# Light- and heavy-chain contacts in an antibody Fv against a cyanobacterial BON domain

## The antigen and its binding site

The target is a BON domain-containing protein from Cyanophyceae, and the sequence shown may be only one domain of it. The binder is an antibody Fv, a heavy and a light variable domain. Residues are numbered sequentially along each chain, not by an antibody scheme.

Target sequence: MGWFDRIFGKKAPENAKVNPAPSTPDIPPERVGLNGEYDDSGLAKRVALAFDNDSALTDEDRLWVAQTGSTVVLKGTVSDQATLDKMISVAHNVQGASVVDSSQVTVSA

Starting design: VH: EVKLEESGGGLVQPGGSMKLSCAASGFTFSYHYMDWVRQSPEKGLEWVAEIRTKSNGYATNYAESVKGRFTISRDDSRSVVYLQMNNLKPEDTGIYYCTGLFFEYWGQGTTLTVSS VL: DIVLTQSPASLAVSLGQRATISCRASESFSEAQLGFLNWFQQKAGQPPKFLIYAVSKLHSGVPARFSGSGSGTDFSLIIHPVEEDDTAVYFCQQELKLPYTFGGGTKLEIK

The two are predicted to dock like this:
């Protein structure tokens, strides 16, 4: 079970993209959905997809990704600090992510 | 196993002061936010205060009803969180729980009674 | 503040039947915010116990007869089949915004 399915309870849409072009220019970057449409949760969905696209992150199933505005919130447990650092970097590279808040993450093997 | 043990409760007159302590073990205390939650028959469960980690500058947050009267603090070397409570009011009466790993673990609580 | 309104305040359910407990939030939760809505169980004389996180995810050791669902402003905890051990008060809780808030609780009794 991948990140997207675990967090959102459904498979990502066919043709989903981490950084799709917005369908209209006035969609805020954090509200751009997986196909460029307006989506209140677009940033979080695209971050979950980005985590699914990284094979080093697929085994981290004790961590949750959420969104408040343009902030990506990580909560839960990750196996080691190097993996957390990678997750923060991957999330920051998703268009619309202004802050990645990892303050609620525990590192525990 | 994770253990949280509150102490310091008791009977105090209105306007008085009390300091609660919570001793933590079974996890890396310094990596986690710590919170206080109180419970009374009249108000149910009510979040009181939170202290964050060193990497967050030990930022604190308070419920409006206790802001200015209560101070949360922590000692990472001893794995203890504190709640200093001043100018106590009858509505502060209740069971005070220490919580860790956000709200995953709870202590057994310590009872504060503010009464004349 | 996000107000969580639970209904009913108390519920008496026959052994083996279904209990449904509702929680209504004063602000809507988007799909990306469902991780901030949890449920707790509290038995008499004990602290609250973490039951369900992220609307529907069971905490470790919680029996499969507990389930959660919901979106937007409307969330539910369902217990089916109800057992005697389920006598408790149940609280929903949000951590979407400070101050963190709890519902008023729903007392479940076995009749």
């Amino acid at each position: 079970m991948g990140w997207f399915d675990r967090i959102f309870g459904k498979k990502a849409p066919e043709n989903a993209k981490v950084n799709p072009a917005p369908s209209t220019p006035d969609i805020p970057p954090e509200r751009v959905g997986l196909n460029g449409e307006y989506d209140d949760s677009g940033l979080a969905k695209r971050v979950a997809l980005a985590f699914d696209n990284d094979s080093a992150l697929t085994d981290e199933d004790r961590l949750w990704v959420a969104q408040t505005g343009s902030t990506v919130v990580l909560k839960g447990t990750v196996s080691d600090q190097a993996t957390l650092d990678k997750m923060i970097s991957v999330a920051h590279n998703v268009q619309g992510a202004s802050v990645v808040d990892s303050s609620q993450v525990t590192v525990s093997a | 196993e994770v253990k949280l043990e509150e102490s310091g409760g008791g009977l105090v007159q209105p306007g008085g002061s009390m300091k609660l302590s919570c001793a933590a073990s079974g996890f890396t205390f310094s990596y986690h936010y710590m919170d206080w939650v109180r419970q009374s028959p009249e108000k149910g469960l009510e979040w009181v205060a939170e202290i964050r980690t060193k990497s967050n500058g030990y930022a604190t947050n308070y419920a409006e009803s206790v802001k200015g009267r209560f101070t949360i603090s922590r000692d990472d070397s001893r794995s203890v969180v504190y709640l200093q409570m001043n100018n106590l009011k009858p509505e502060d009466t209740g069971i005070y729980y220490c919580t860790g790993l956000f709200f995953e673990y709870w202590g057994q609580g310590t009872t504060l009674t503010v009464s004349s | 503040d996000i107000v969580l309104t639970q209904s009913p305040a108390s519920l008496a359910v026959s052994l083996g039947q279904r209990a449904t407990i509702s929680c209504r939030a004063s602000e809507s939760f988007s799909e990306a915010q469902l991780g901030f809505l949890n449920w707790f169980q509290q038995k008499a004389g004990q602290p609250p116990k973490f039951l369900i996180y992220a609307v529907s995810k069971l905490h470790s050791g919680v029996p499969a007869r507990f389930s959660g669902s919901g979106s937007g402003t409307d969330f539910s905890l369902i217990i089916h089949p109800v057992e005697e051990d389920d006598t408790a008060v149940y609280f929903c809780q949000q951590e979407l915004k400070l101050p963190y808030t709890f519902g008023g609780g729903t007392k479940l009794e076995i009749k």

Structures and outcomes alike come from a prediction model, and no experiment has confirmed any of them.

In the starting model, the light chain covers a surface with marked positive charge. Light Glu31, in CDR-L1, forms salt bridges with target Lys10 and Lys45 and also packs against Phe8, although the acidic Asp39 lies close by. Light Glu95, in CDR-L3, pairs with target Lys75. Between them, light Phe36 packs on Ala66 and Val73, and light Ala54 rests on Trp64. The heavy chain meets the target's Ser103 to Thr106 segment through His32, Tyr33 and Phe102. Each trial below changes one or two residues of the running best, which at the outset is the starting design.

## Light chain around Trp64 and Lys75

Trial 1 makes the replacement Tyr53Leu in the light chain. This framework residue borders CDR-L2, and its tyrosine makes only slight contact with target Trp64. The model renders the binder stickier toward the target, and the replacement is carried forward. Leu53 touches Trp64 and Lys75, both lightly. Elsewhere, the side chain of heavy His32 now hydrogen-bonds to the backbone of Ser103, the backbone of light Gly35 bonds to Lys75, and light Phe36 also packs on Thr68. In exchange, heavy His32 no longer packs on Thr106, heavy Tyr33 on Gln104, or heavy Phe102 on Lys75. A smaller, wholly nonpolar side chain may suit this edge better, though the gain could equally come from the rearrangement around it.

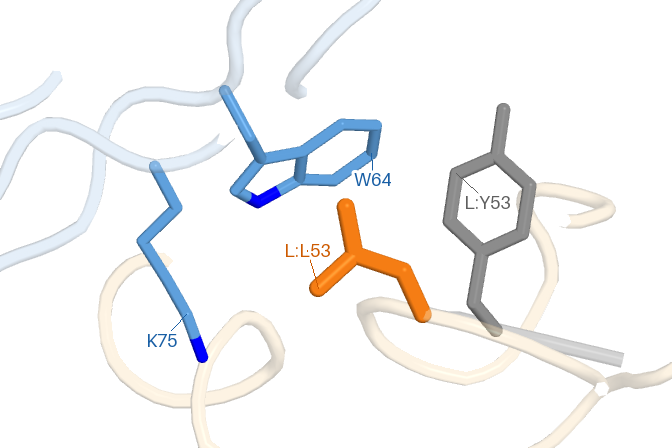
Close-up of light Tyr53Leu near target Trp64 and Lys75, with the old side chain in gray, the new one in orange and the target's residues in blue. Dashes in these pictures mark polar contacts in a single prediction; a bond that most other predictions lack is treated as absent in the text.

Trial 2 pairs two CDR-L3 replacements in the light chain, Glu95Ile and Leu96Asn. Glu95 holds the salt bridge to target Lys75, while Leu96 grazes Thr68. Predicted binding goes down sharply, and the running best is kept. The model gives no dependable placement for the variant, so its contacts cannot be read. Isoleucine has no charge with which to answer Lys75, which probably contributes, but the trial does not separate the two replacements.

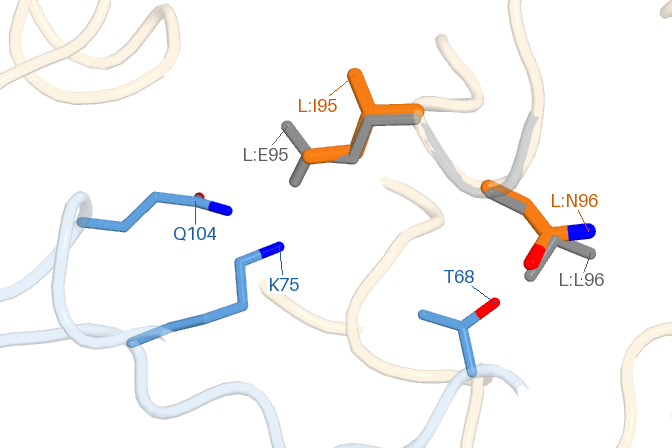
Close-up of light Glu95Ile and Leu96Asn, laid onto the earlier design's pose, with target Lys75, Thr68 and Gln104.

## The CDR-H3 tip and the light-chain framework

Trial 3 joins heavy Leu101Glu, in CDR-H3, with light Leu53Ser. Heavy Leu101 lightly touches target Thr106, and light Leu53 does the same at Trp64 and Lys75. With both replacements made, binding to the target is likely to be far poorer, and neither is kept. The predicted pose is too uncertain to supply new contacts. Both replacements put a polar or charged group where a nonpolar one sat, a plausible cost, but the share of each remains unknown.

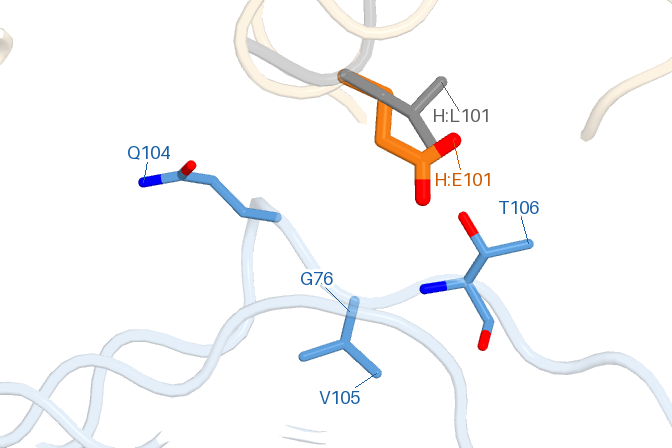
Close-up of heavy Leu101Glu, laid onto the earlier design's pose, with target Gly76, Gln104, Val105 and Thr106.

## CDR-L1 and CDR-L2

Trial 4 tests light Ala32Ser. Ala32 lies in CDR-L1, where its backbone hydrogen-bonds to target Ser41 and to the backbone of Gln67, while the residue packs on both. The model renders the binder less sticky toward the target, so alanine stays. No reliable arrangement emerges for Ser32, and the contacts therefore cannot explain the loss. The added hydroxyl may sit poorly in a place that suits a small, nonpolar side chain.

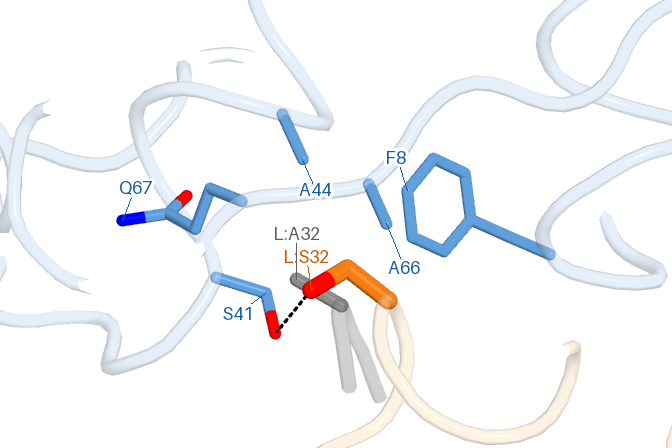
Close-up of light Ala32Ser with target Phe8, Ser41, Ala44, Ala66 and Gln67.

Trial 5 combines light Ser30Tyr, in CDR-L1, with light Glu95Asp, in CDR-L3. Ser30 hydrogen-bonds to target Ser41, and Glu95 keeps its salt bridge to Lys75. Predicted binding goes up, and both replacements enter the running best. Tyr30 hydrogen-bonds to Arg31 and packs on Asp40 and Ser41, while Asp95 preserves the salt bridge to Lys75. The larger aromatic side chain covers more of the target, a likely source of benefit, although the effect of the shorter acid is not isolated.

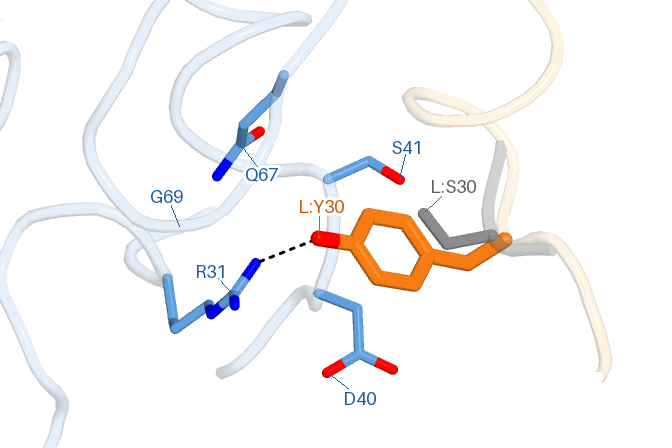
Close-up of light Ser30Tyr with target Arg31, Asp40, Ser41, Gln67 and Gly69.

Trial 6 makes light Lys57Gln. Lys57 belongs to CDR-L2 and packs on target Trp64. If this replacement is made, binding to the target is likely to be better, and glutamine is carried forward. Gln57 packs on Trp64 just as lysine did, so that contact does not account for the gain. Since target Arg6 and Arg62 lie nearby, the removal of a like charge is a reasonable inference.

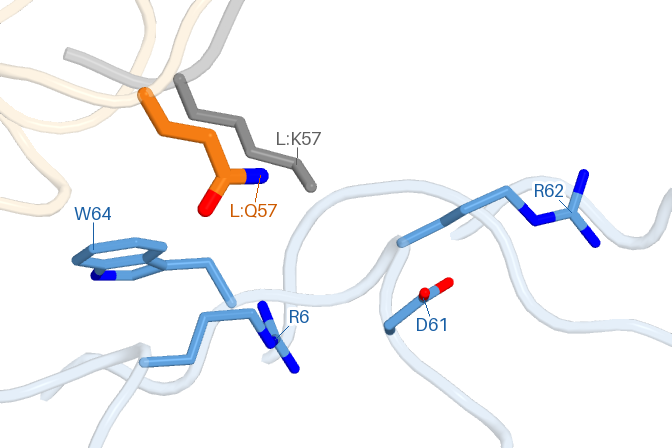
Close-up of light Lys57Gln with target Arg6, Asp61, Arg62 and Trp64.

## The heavy-chain loops

Trial 7 combines heavy Leu101Pro, in CDR-H3, with light Leu98Ile, in CDR-L3. In the running best, heavy Leu101 packs on target Thr106, whereas light Leu98 has no steady contact with the target. The model renders the binder stickier toward the target, and both replacements are kept. Pro101 makes only light contact with Ser103, Gln104 and Thr106, and Ile98 still reaches nothing on the target. Nearby, heavy Glu104 gains a hydrogen bond to Thr106. That bond may help, but the contacts do not show which replacement matters.

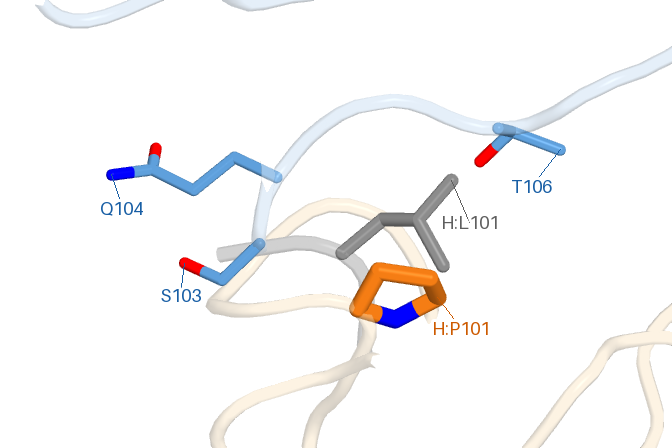
Close-up of heavy Leu101Pro with target Ser103, Gln104 and Thr106.

Trial 8 makes heavy Tyr33Arg, in CDR-H1. Tyr33 hydrogen-bonds to target Asp101 and packs on Ser103. Predicted binding goes down by a large margin, and tyrosine remains. Arg33 shares a backbone-to-backbone hydrogen bond with Ser103 and packs on Gln104. Heavy Arg52 gains a salt bridge with Asp101, and heavy Phe102 packs on Lys75. These additions do not explain the loss; the missing aromatic ring and its hydroxyl are the likelier cause.

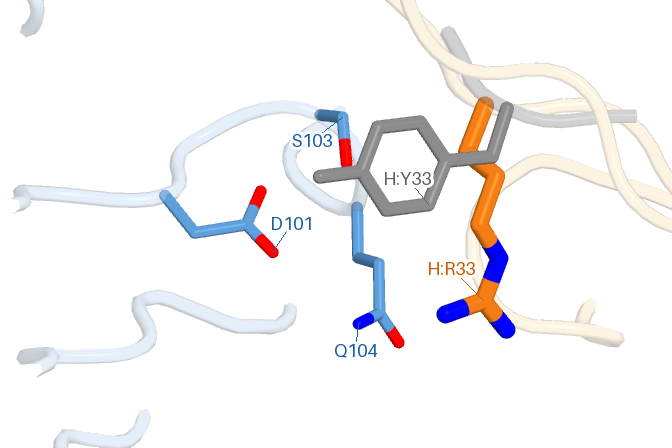
Close-up of heavy Tyr33Arg with target Asp101, Ser103 and Gln104.

Trial 9 makes heavy Ser55Lys. Ser55 lies in CDR-H2 and has no steady contact with the target. If this replacement is made, binding to the target is likely to be poorer, and serine is retained. Lys55 finds no steady partner either, so the contacts leave the result unexplained. Another positive charge facing a surface with several lysines and arginines is one possible cost.

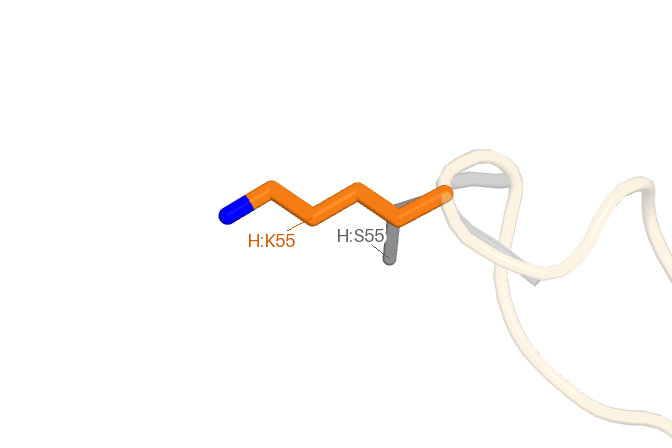
Close-up of heavy Ser55Lys, where no target residue is close enough to be drawn.

Trial 10 returns to the same CDR-H1 tyrosine with heavy Tyr33Phe. The running best still has Tyr33 bonded to target Asp101 and packed on Ser103. The model renders the binder less sticky toward the target, and the replacement is dropped. The pose shifts: Phe33 packs on Ser103 and Gln104, and heavy Phe102 gains packing on Lys75 and Gly76. Hydrogen bonds are lost from heavy His32 to the backbone of Ser103, from heavy Glu104 to Thr106, and from light Tyr30 to Arg31. Phenylalanine keeps the ring but lacks the hydroxyl, so it cannot replace the bond to Asp101, which probably accounts for part of the loss.

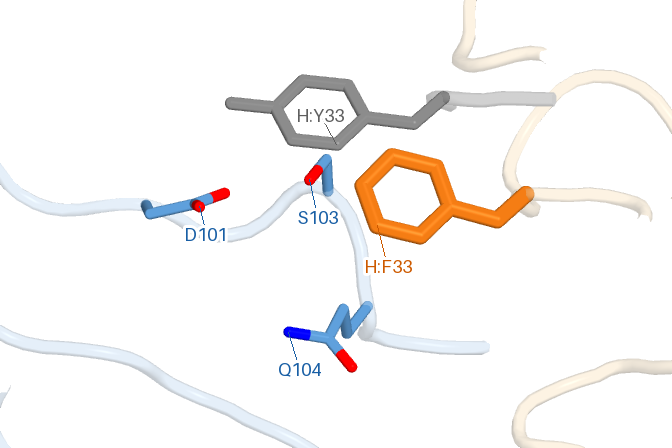
Close-up of heavy Tyr33Phe with target Asp101, Ser103 and Gln104.

## CDR-L1 and the centre of CDR-H1

Trial 11 joins two CDR-L1 replacements in the light chain, Gly35Ser and Asn38Ser. The backbone of Gly35 hydrogen-bonds to target Lys75, and Asn38 touches the same lysine lightly. Predicted binding goes down sharply, and the running best stands. The variant's pose is too unsure for new contacts to be described. Serine adds a side chain where glycine has none, which may crowd the interface, but the part played by Asn38Ser cannot be separated.

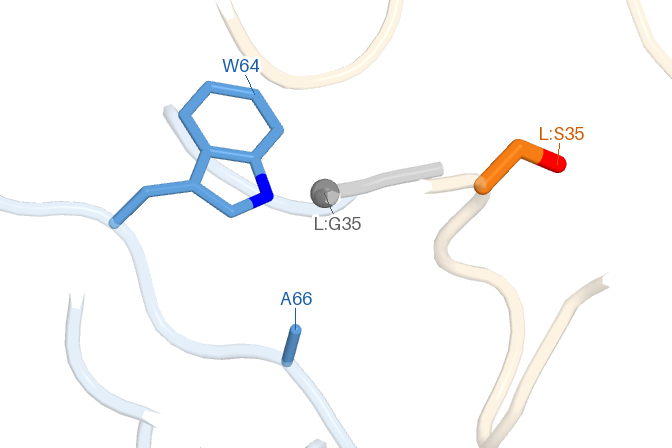
Close-up of light Gly35Ser, laid onto the earlier design's pose, with target Trp64 and Ala66.

Trial 12 makes heavy Tyr33Asn, again at the residue that bonds to target Asp101 and packs on Ser103. If this replacement is made, binding to the target is likely to be much poorer, and tyrosine stays. The pose shifts, leaving Asn33 with only slight contact to Gln104. Heavy His32 packs on Thr106, heavy Phe102 packs on Lys75, and the backbone of light Glu31 bonds to Ser41. The hydrogen bonds from heavy His32 to the Ser103 backbone, heavy Glu104 to Thr106, and the light Gly35 backbone to Lys75 disappear. Asparagine is polar but small and not aromatic, so it probably cannot fill tyrosine's place.

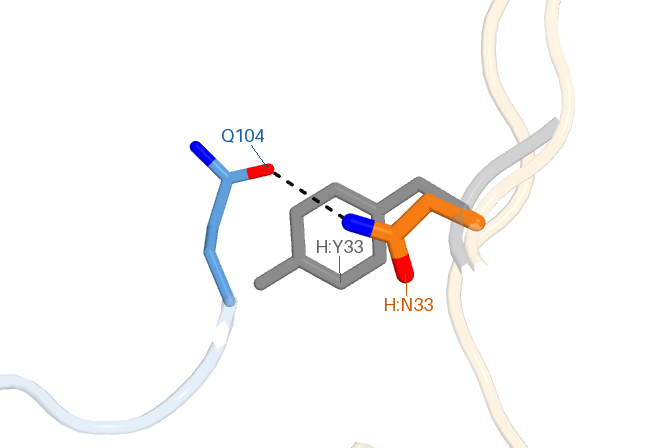
Close-up of heavy Tyr33Asn with target Gln104, the old binder laid onto the new pose.

Trial 13 changes two CDR-L1 residues of the light chain, Tyr30His and Ala32Phe. Tyr30 hydrogen-bonds to target Arg31 and packs on Asp40 and Ser41; Ala32 packs on Ser41 and Gln67 and holds its backbone bonds to both. The model renders the binder far less sticky toward the target, and neither replacement is kept. The new side chains cannot be placed with confidence. Phenylalanine is much bulkier than alanine and may not fit, although the loss of Tyr30 could also contribute.

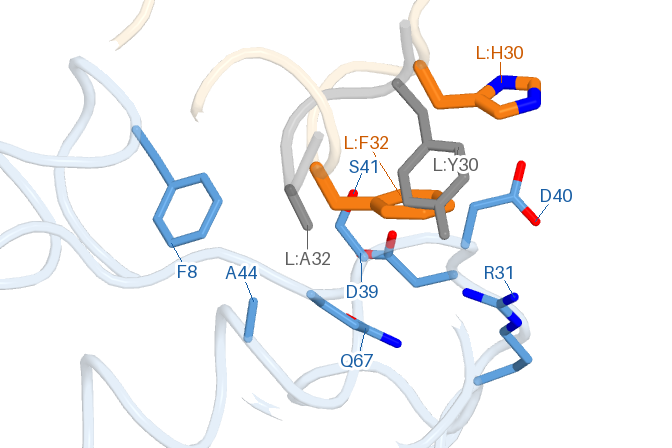
Close-up of light Ala32Phe and Tyr30His, laid onto the earlier design's pose, with target Phe8, Arg31, Asp39, Asp40, Ser41, Ala44 and Gln67.

Trial 14 makes light Gln33Glu, also in CDR-L1, where Gln33 only grazes target Gln67. Predicted binding goes up, and glutamate joins the running best. Glu33 has the same slight contact. The backbone of light Glu31 gains a hydrogen bond to Ser41, while light Tyr30 loses its bond to Arg31, and the side chain of light Gln57 loses those to Arg6 and the backbone of Arg62. With more bonds lost than gained, the contacts do not explain the improvement; a negative charge facing a largely positive surface offers a tentative reason.

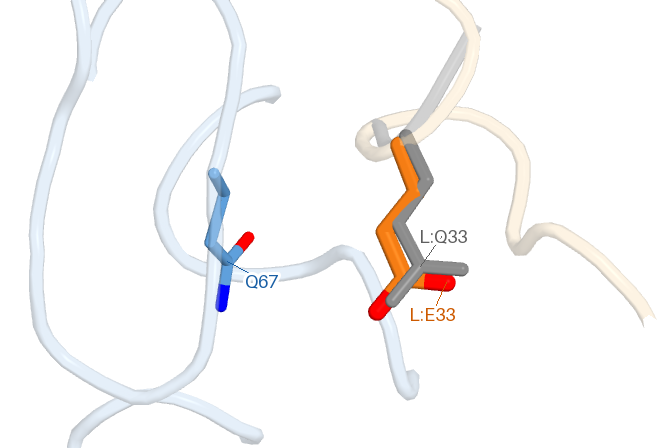
Close-up of light Gln33Glu with target Gln67.

## The edge of CDR-H1, CDR-H3 and CDR-L2

Trial 15 makes heavy Tyr31Phe, at the edge of CDR-H1. Tyr31 has slight contact with target Gln81 and Ser103. If this replacement is made, binding to the target is likely to be comparable, and the running best is left unchanged. Phe31 touches the same two residues just as lightly, which suggests that the hydroxyl contributes little here.

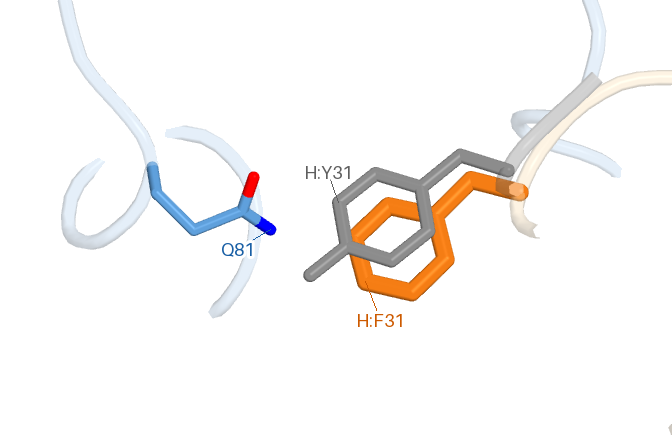
Close-up of heavy Tyr31Phe with target Gln81.

Trial 16 combines heavy Phe102Thr, in CDR-H3, with light Gln57Met, in CDR-L2. Heavy Phe102 packs on target Gln104, and light Gln57 packs on Trp64. The model renders the binder stickier toward the target, and both replacements are carried forward. Thr102 still packs on Gln104, while Met57 spreads over Arg62, Leu63 and Trp64. Methionine's nonpolar side chain probably suits the tryptophan, but the contribution of Thr102 is not isolated.

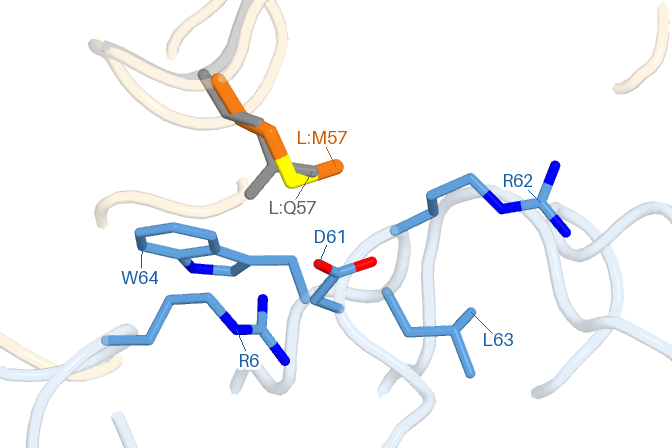
Close-up of light Gln57Met with target Arg6, Asp61, Arg62, Leu63 and Trp64.

## The final design

The design from trial 16 is the overall best, and its predicted binding is far better than that of the starting design.

Final design: VH: EVKLEESGGGLVQPGGSMKLSCAASGFTFSYHYMDWVRQSPEKGLEWVAEIRTKSNGYATNYAESVKGRFTISRDDSRSVVYLQMNNLKPEDTGIYYCTGPTFEYWGQGTTLTVSS VL: DIVLTQSPASLAVSLGQRATISCRASESFYEAELGFLNWFQQKAGQPPKFLILAVSMLHSGVPARFSGSGSGTDFSLIIHPVEEDDTAVYFCQQDLKIPYTFGGGTKLEIK

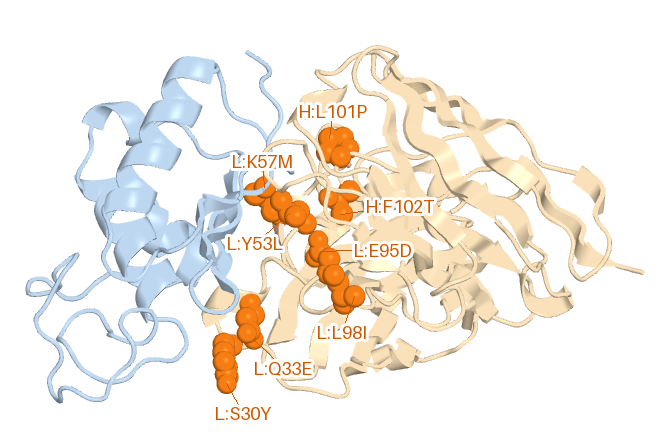
The whole final complex, with the target in pale blue, the binder in pale orange and the side chains that differ from the start shown as orange spheres.

## What this target wants from a binder

The predictions favor acidic light-chain residues opposite the target's lysines. Glu31 bridges Lys10 and Lys45 throughout and is never itself varied. At position 95, glutamate and aspartate both hold Lys75, whereas isoleucine appears only in a much poorer pair. Glutamate at position 33 is also favored, despite its slight contact.

Heavy Tyr33 is the most clearly tested position. Phenylalanine, which keeps the ring alone, is predicted to be poorer, and arginine and asparagine, which lack it, far poorer. An aromatic side chain with a hydroxyl therefore seems best beside Asp101 and Ser103.

Around Trp64, the light chain favors uncharged residues at position 57, with methionine the latest choice, and leucine over tyrosine at position 53. In CDR-L1, position 32 favors small, nonpolar alanine: serine is predicted to be poorer, and phenylalanine fares badly in a pair. Gly35 is best left alone, with the caution that it was changed only alongside Asn38. Tyrosine at position 30 is promising, but it too was tested only in combination.

In CDR-H3, proline at 101 and threonine at 102 belong to favored pairs, so their separate value remains open. The predictions advise against removing the acid that faces Lys75, enlarging light position 32, or adding positive charge at heavy position 33 or 55.